The binder covers a patch of loops, strand edges and a short stretch of helix on a DUF366 domain-containing protein from Methanosarcinales.

Target: MLMIYRILTGTIKYDGSQIAPLWAYDMGIEGDSIVIFHGPMDVTPDNMKDLEDRKAKKTIRGDQLIHIIVERFDSPASMRLAYYMQRLLIVCIKDTLDKHGIKTIRNGDDLFIDDRKLTVSIASAGVSSEKIHCGINITTQGTPDDVKTAALEEFGIKEWETLAQEIARTFVHEYGDIESDIVKTKSL

Starting minibinder, 68 residues: NSESKLSPEELREAFVGMLAIMRRQGKGVGAGMVMTEEDLEELMKAKDVEDAHRIAKEILDRKRRAAQ

Backbone model:
């Protein structure tokens, strides 16, 4: 298995501390992984990885989101790869939402319903891994007042876990297909 | 004088990372591939992240050979 997929049980708050060394490994997820859970989001300035967000003291919060954390190990870990993997994850989310009749507009690493923000994400690289978080609003409750937000509840999505499984399978398939193509391609 | 040393946590991350890389490459890595105190002592000699990964790879290669 090229990428381990896990959906965690229960409600778990994302506060940005999960983008940290060995978070998944210490839970027994030993390798490249995509980990999904749901819960509130409340990222404090100290846990923000984006320097512009931190300097602006932006509020990254919400009462209910799907949280997706992707990790790939490399020597060295690559910030460039982290950003490309982030965009691939966002594309996979967009493709999955399309299958459910949910039409989004992608602008970089953000997905919108019209002009309202559906997702939030960040890419980073540490000592030996690229790490990505993406949050998808299940509800708009608790999101910042200064951001127009959209949420899955607008489309009657009640079974967030099924949607999360589809996203994970799509990403793992794309990831594995890329790795397979690399093996099959003659180096120049 | 030396301020380029990695923390034990960073060294553990390098070891775990190299293990994950080898698993992705289809190399025979398994449950017996854990970082021992002796492994950490060797890793403590690393000057930077690149060196830590190199040492981790050497350790894991030896463990793989011993398991054959």
């Amino acid at each position: 298995m090229l990428m381990i997929y896990r959906i965690l049980t229960g409600t778990i708050k994302y506060d940005g501390s999960q983008i940290a060394p060995l978070w998944a490994y210490d839970m027994g997820i030993e390798g490249d992984s995509i980990v999904i859970f749901h819960g509130p989001m409340d990222v404090t300035p100290d846990n923000m990885k984006d320097l512009e967000d931190r300097k602006a003291k932006k509020t990254i919060r919400g009462d209910q989101l799907i949280h997706i954390i992707v990790e790939r190990f490399d020597s060295p870990a690559s910030m460039r790869l982290a950003y490309y993997m982030q965009r691939l994850l966002i594309v996979c989310i967009k493709d999955t939402l399309d299958k459910h009749g949910i039409k989004t507009i992608r602008n970089g690493d953000d997905l919108f319903i019209d002009d309202r923000k559906l997702t939030v994400s960040i890419a980073s690289a540490g000592v030996s891994s690229e790490k990505i978080h993406c949050g998808i609003n299940i509800t708009t409750q608790g999101t910042p007042d200064d951001v127009k937000t959209a949420a899955l509840e607008e489309f009657g999505i009640k079974e967030w876990e099924t949607l999360a499984q589809e996203i994970a399978r799509t990403f793992v398939h794309e990831y594995g297909d890329i790795e397979s193509d690399i093996v099959k391609t003659k180096s120049l | 004088n030396s301020e380029s040393k990695l923390s034990p946590e960073e060294l553990r991350e390098a070891f775990v990372g190299m293990l994950a890389i080898m698993r992705r490459q289809g190399k025979g890595v398994g449950a017996g591939m854990v970082m021992t105190e002796e492994d950490l002592e060797e890793l403590m000699k690393a000057k930077d992240v690149e060196d830590a990964h190199r040492i981790a790879k050497e350790i894991l290669d030896r463990k793989r050979r011993a398991a054959q």

The patch mixes hydrophobic residues (L22, Y25, F73, V127) with acidic ones (D26, E30, D32, D74) and serines (S75, S128). The binder lays its first helix across it, with further contacts from its third. Every mutation below is in the binder. All structures and binding effects are computed, not measured.

## Step 1

Could V to I at position 16 and R to F at position 24 strengthen binding? No, predicted binding falls sharply. I16 touches target L22 and Y25 just as valine does. F24 gives up arginine's salt bridges to target D32 and D74 and its hydrogen bond to the F73 backbone, settling against M1 and L2 instead. Leaving those acids unpaired is the likelier cost.

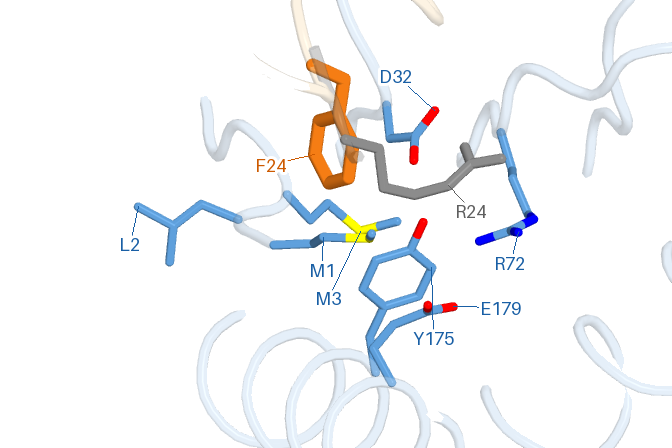
R to F at position 24 near target M1, L2, D32 and R72, with the old side chain gray, the new one orange and target residues blue. Here and below, any dashes link polar atoms that lie close in one sampled model; the text counts only contacts that most of the models share.

## Step 2

Where do P to K at position 8, A to F at position 20 and R to K at position 24 land relative to the best design so far? Above it in the predictions, so all three carry forward. Alanine 20 reaches only target F73, whereas phenylalanine also covers Y25, E30 and G31. K24 retains the bonds to target D32 and the F73 backbone but loses D74, and K8 makes no lasting contact. The broader aromatic packing plausibly helps, though no mutation is tested alone.

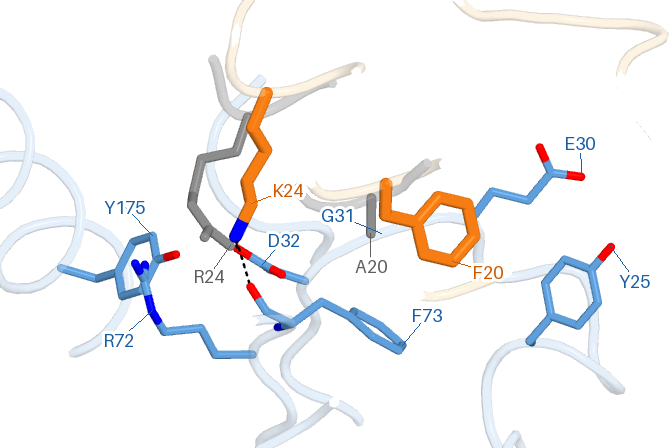
A to F at position 20 and R to K at position 24, near target Y25, D32 and F73.

## Step 3

Is it correct that A to S at position 14 with H to Y at position 53 outperforms the best design so far? No, it is predicted to underperform by a wide margin. Position 14 grazes target V127 and S128 either way. On the third helix, tyrosine reaches target P76 and the D74 backbone but loses histidine's hydrogen bonds to S75 and S128, which may matter more.

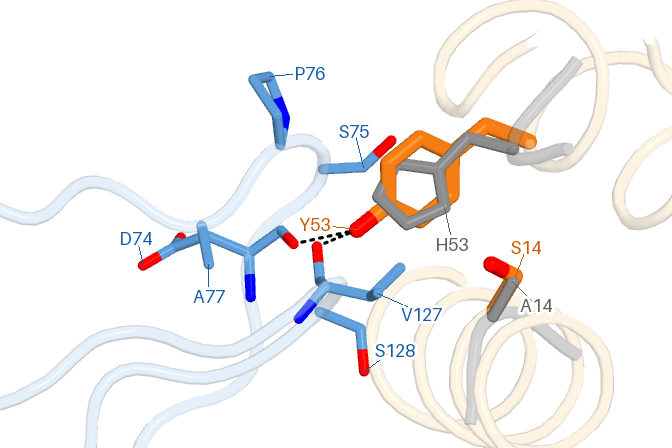
H to Y at position 53 and A to S at position 14, near target S75, P76 and S128.

## Step 4

Could E to V at position 10, A to N at position 14 and G to S at position 17 boost affinity? No, they likely reduce it greatly. V10 still rests on target V127, and N14 makes little contact. S17 presses on target F73 and S128 and bonds to the S128 backbone, while binder E13 loses its backbone bonds with S128. Added bulk may be displacing the helix.

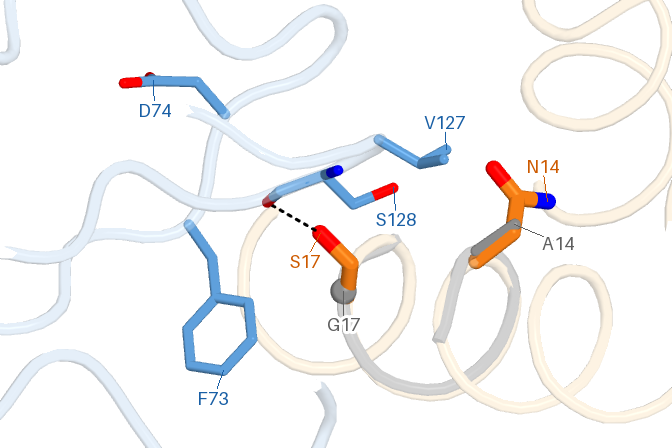
G to S at position 17 and A to N at position 14, near target F73, V127 and S128.

## Step 5

Where does the design land with E to M at position 13, F to P at position 20 and I to L at position 21? Far below the best design so far, as modelled. M13 loses glutamate's salt bridge to target K131 and its side-chain bonds to the V127 and S128 backbone. Proline 20 leaves target Y25 and E30 and may distort the helix. L21 keeps isoleucine's contacts, making it the least likely cause.

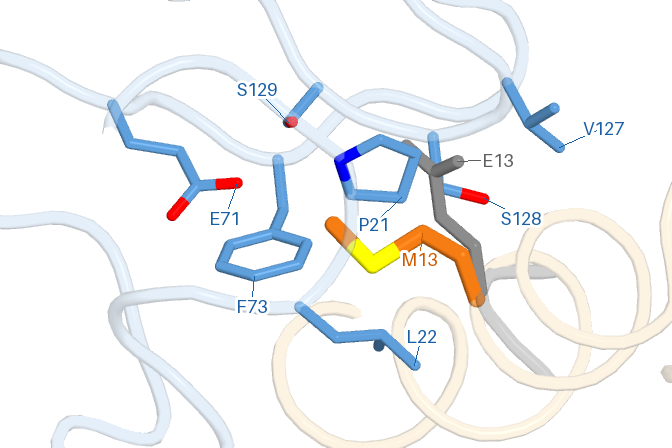
E to M at position 13, near target L22, V127 and S128.

## Step 6

Do L to Y at position 6 and R to M at position 23 outperform the best design so far? No, predicted performance is on par, and neither is kept. Y6 brushes target V127, where leucine has no lasting contact. M23 drops a salt bridge to target E30, so that pairing seems dispensable, unless the two changes offset each other.

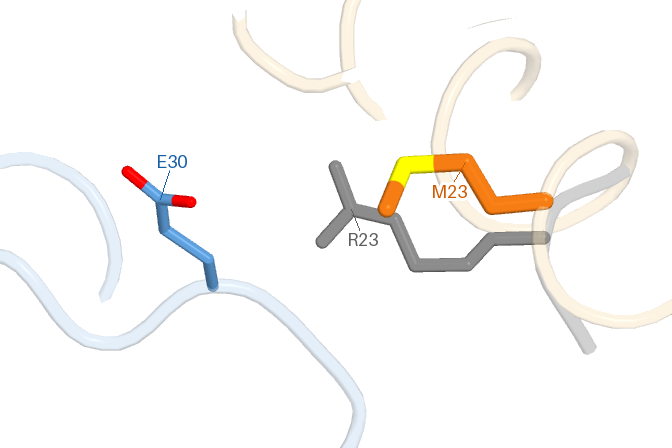
R to M at position 23, near target E30.

## Step 7

Could K to L at position 24 and H to N at position 53 tighten binding? No, they likely weaken it. L24 touches only target M1, forfeiting the bonds to D32 and the F73 backbone, much as phenylalanine does. N53 still bonds to the target's V127 backbone but not to S75 or S128. Either loss of polar contacts could be responsible.

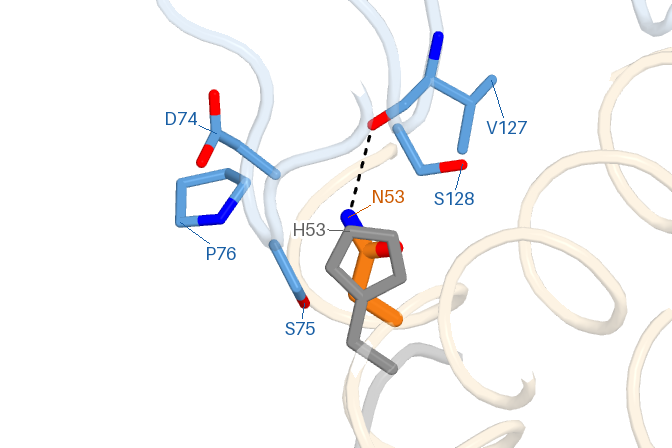
H to N at position 53, near target S75, V127 and S128.

## Step 8

Where do R to E at position 12, A to K at position 14 and F to L at position 20 leave the design? Far below the best design so far in predicted binding. E12 loses target Y25 and the salt bridge to D26, and L20 no longer covers G31. K14 bonds to target S75 and lies against V127, while binder H53 loses its packing on S75, which suggests crowding.

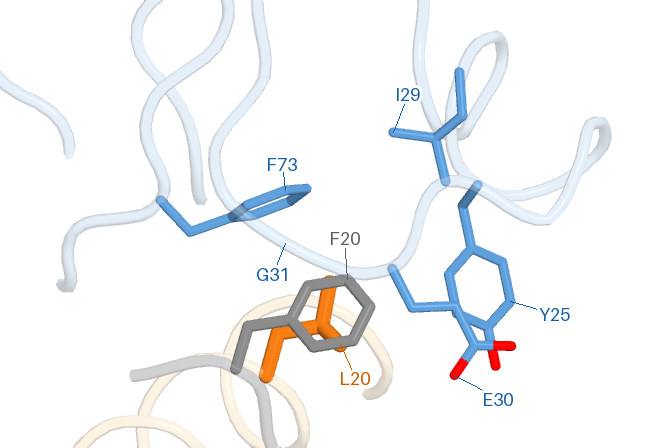
F to L at position 20, near target Y25, E30, G31 and F73.

## Step 9

Is it correct that E to L at position 13 with H to Q at position 53 beats the best design so far? No, it is expected to do much worse. L13 keeps packing on target P21, L22 and V127, but its side chain cannot hydrogen-bond or pair with K131. Q53 holds target S75 and the V127 backbone but releases S128. Both changes plausibly loosen the grip on that loop.

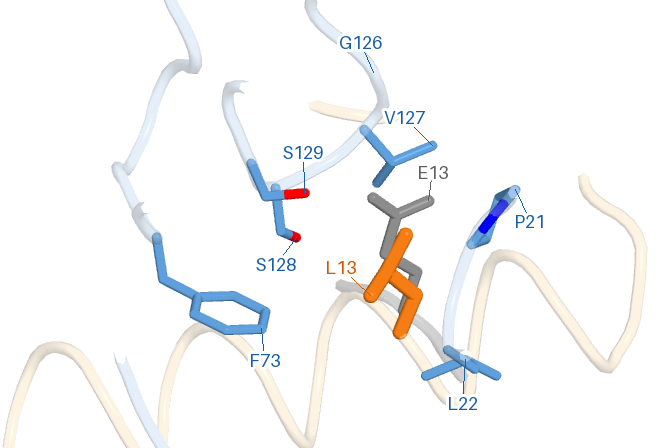
E to L at position 13, near target P21, L22, V127 and S128.

## Step 10

Could L to H at position 6, E to P at position 10 and A to Q at position 14 improve binding? No, a large drop is predicted. H6 stays clear of the target, and P10 only skims V127. Q14 now presses on target V127, while binder V49 and H53 lose their contacts with it. Glutamine may wedge the third helix away, though proline could also strain the first.

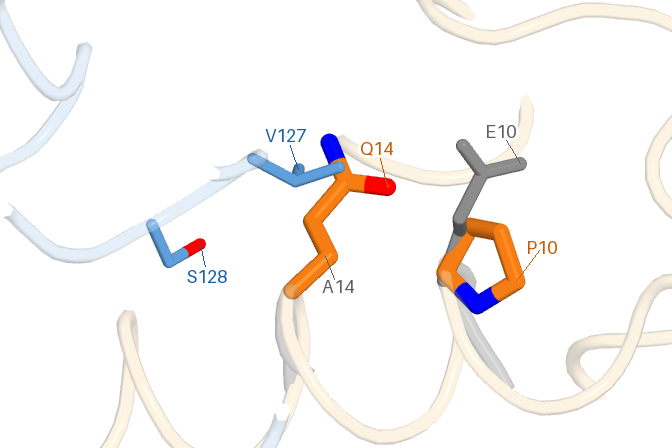
A to Q at position 14 and E to P at position 10, near target V127 and S128.

## Step 11

How does the design rank with E to D at position 13, G to L at position 17 and H to Q at position 53? Far below the best design so far, by prediction. D13 and Q53 are reduced to hydrogen bonding with target S128 and S75, respectively. L17 pushes against target F73 and S128, and binder E10, R12 and I21 all shed contacts, as if leucine props the helix up.

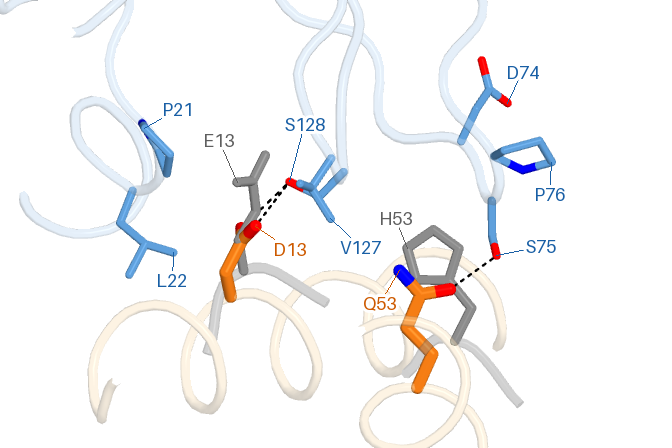
E to D at position 13 and H to Q at position 53, near target S75, V127 and S128.

## Step 12

Does combining R to E at position 12, E to D at position 13 and A to G at position 14 outperform the best design so far? No, computed binding is on par, and nothing is kept. The salt bridges to target D26 and K131 both disappear, so neither looks essential. D13 still touches target P21 and V127 and bonds to S128, while G14 adds no bulk. This points suspicion toward the other mutations in steps 8 and 11.

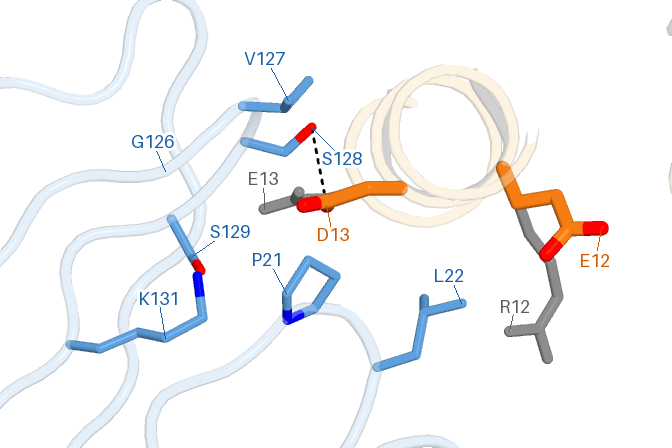
E to D at position 13 and R to E at position 12, near target P21, L22, S128 and K131.

## Step 13

Could E to R at position 13, I to M at position 21 and V to L at position 49 raise affinity? No, they likely lower it steeply. R13 loses glutamate's side-chain bonds to the target's V127 and S128 backbone and puts a positive charge where an acid pairs with K131, probably a poor match. M21 loses target F73, L49 stays on V127, and binder H53 loses its bond to S128.

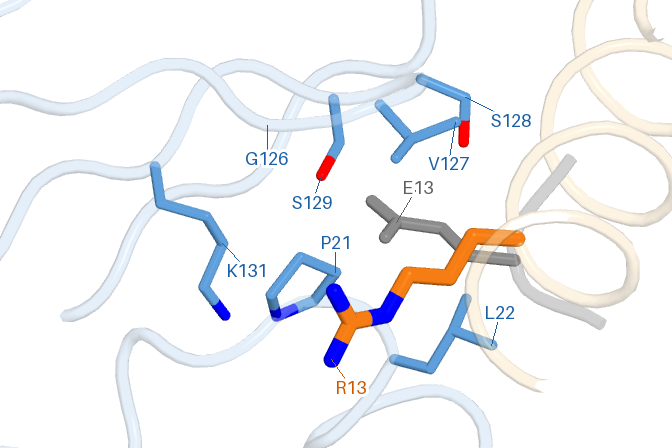
E to R at position 13, near target V127, S128 and K131.

## Step 14

Where do L to F at position 6 and G to P at position 30 place the design? Above the best design so far in predicted binding, and both carry forward. From its loop, F6 packs against target V127, which leucine does not steadily reach and tyrosine only brushes. Binder E13 trades packing on V127 for a bond to the target's S129 backbone. P30 has no lasting contact but may stiffen its loop, so the credit cannot be divided.

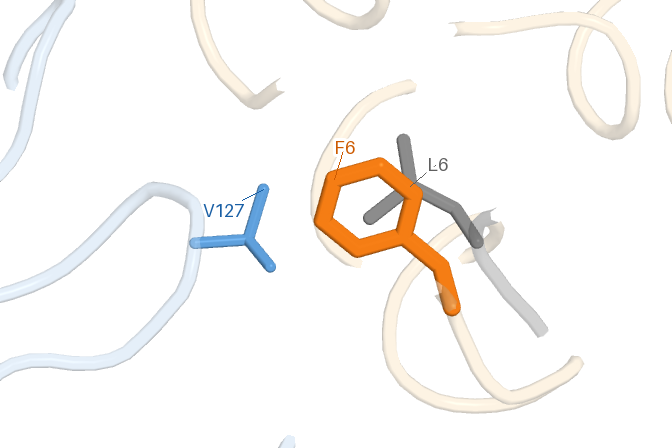
L to F at position 6, near target V127.

## Step 15

Is it correct that L to M at position 19, A to S at position 31 and D to T at position 48 surpass the best design so far? No, they are predicted to match it and are left out. None of the original residues steadily touches the target. M19 only grazes target Y25, S31 grazes E30, and T48 stays clear, probably too little to matter.

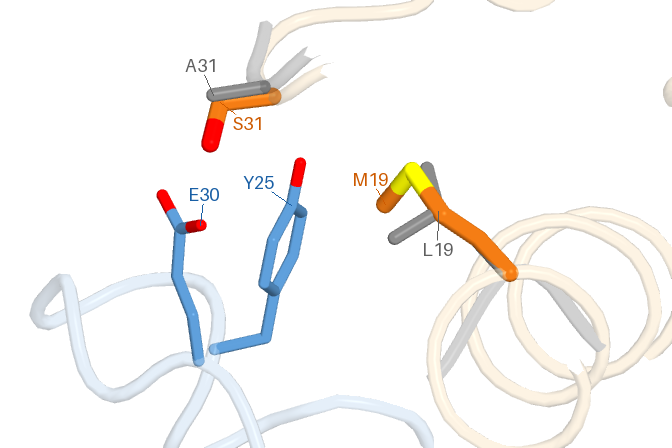
L to M at position 19 and A to S at position 31, near target Y25 and E30.

## Step 16

Could G to P at position 28, A to S at position 31 and E to D at position 37 boost binding? No, it likely stays level, and none is kept. These loop and second-helix positions have no lasting target contact before or after, which fits the result.

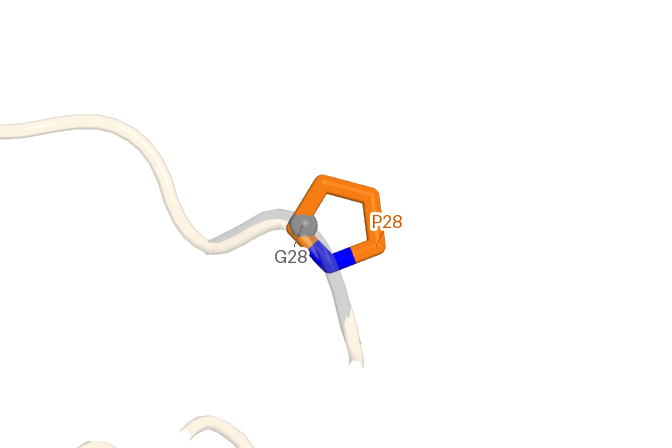
G to P at position 28, with no target residue close enough to draw.

## What this target wants

The best design overall comes from step 14 and is predicted to bind better than the start, with a confidently modelled interface. Its new residues are F6, K8, F20, K24 and P30.

Final design: NSESKFSKEELREAFVGMLFIMRKQGKGVPAGMVMTEEDLEELMKAKDVEDAHRIAKEILDRKRRAAQ

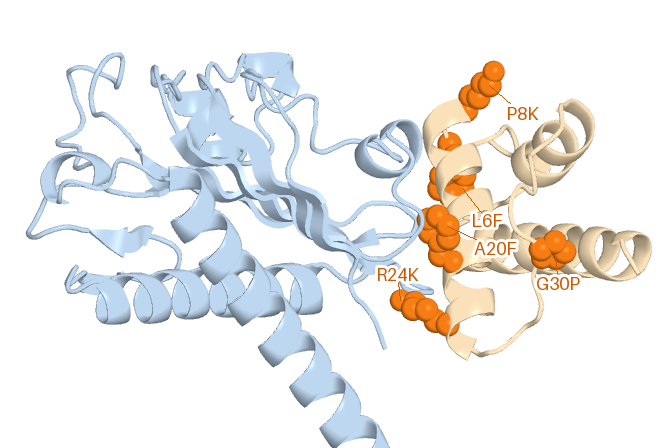
The final complex, with the target pale blue, the binder pale orange and side chains that differ from the start as orange spheres.

Because the mutations come in groups, these preferences are inferences. The predictions favor a hydrophobic run along the binder's first helix: V16 on target L22 and Y25, an aromatic ring at position 20 spanning Y25 to F73, and I21 on F73, D74 and S75. They favor a positive side chain at position 24 to meet target D32.

Around target V127 and S128, they favor nonpolar packing from binder F6 and V49, an acid at position 13, and histidine at 53 bridging S75 and S128. Binder positions 14 and 17 appear to need minimal bulk: alanine or glycine at 14, glycine at 17. The salt bridges to target D26, E30 and K131 seem more negotiable.

The predictions argue against larger residues at binder positions 14 and 17, hydrophobic ones at 13 or 24, a positive charge at 13, replacing H53, and proline at 10 or 20.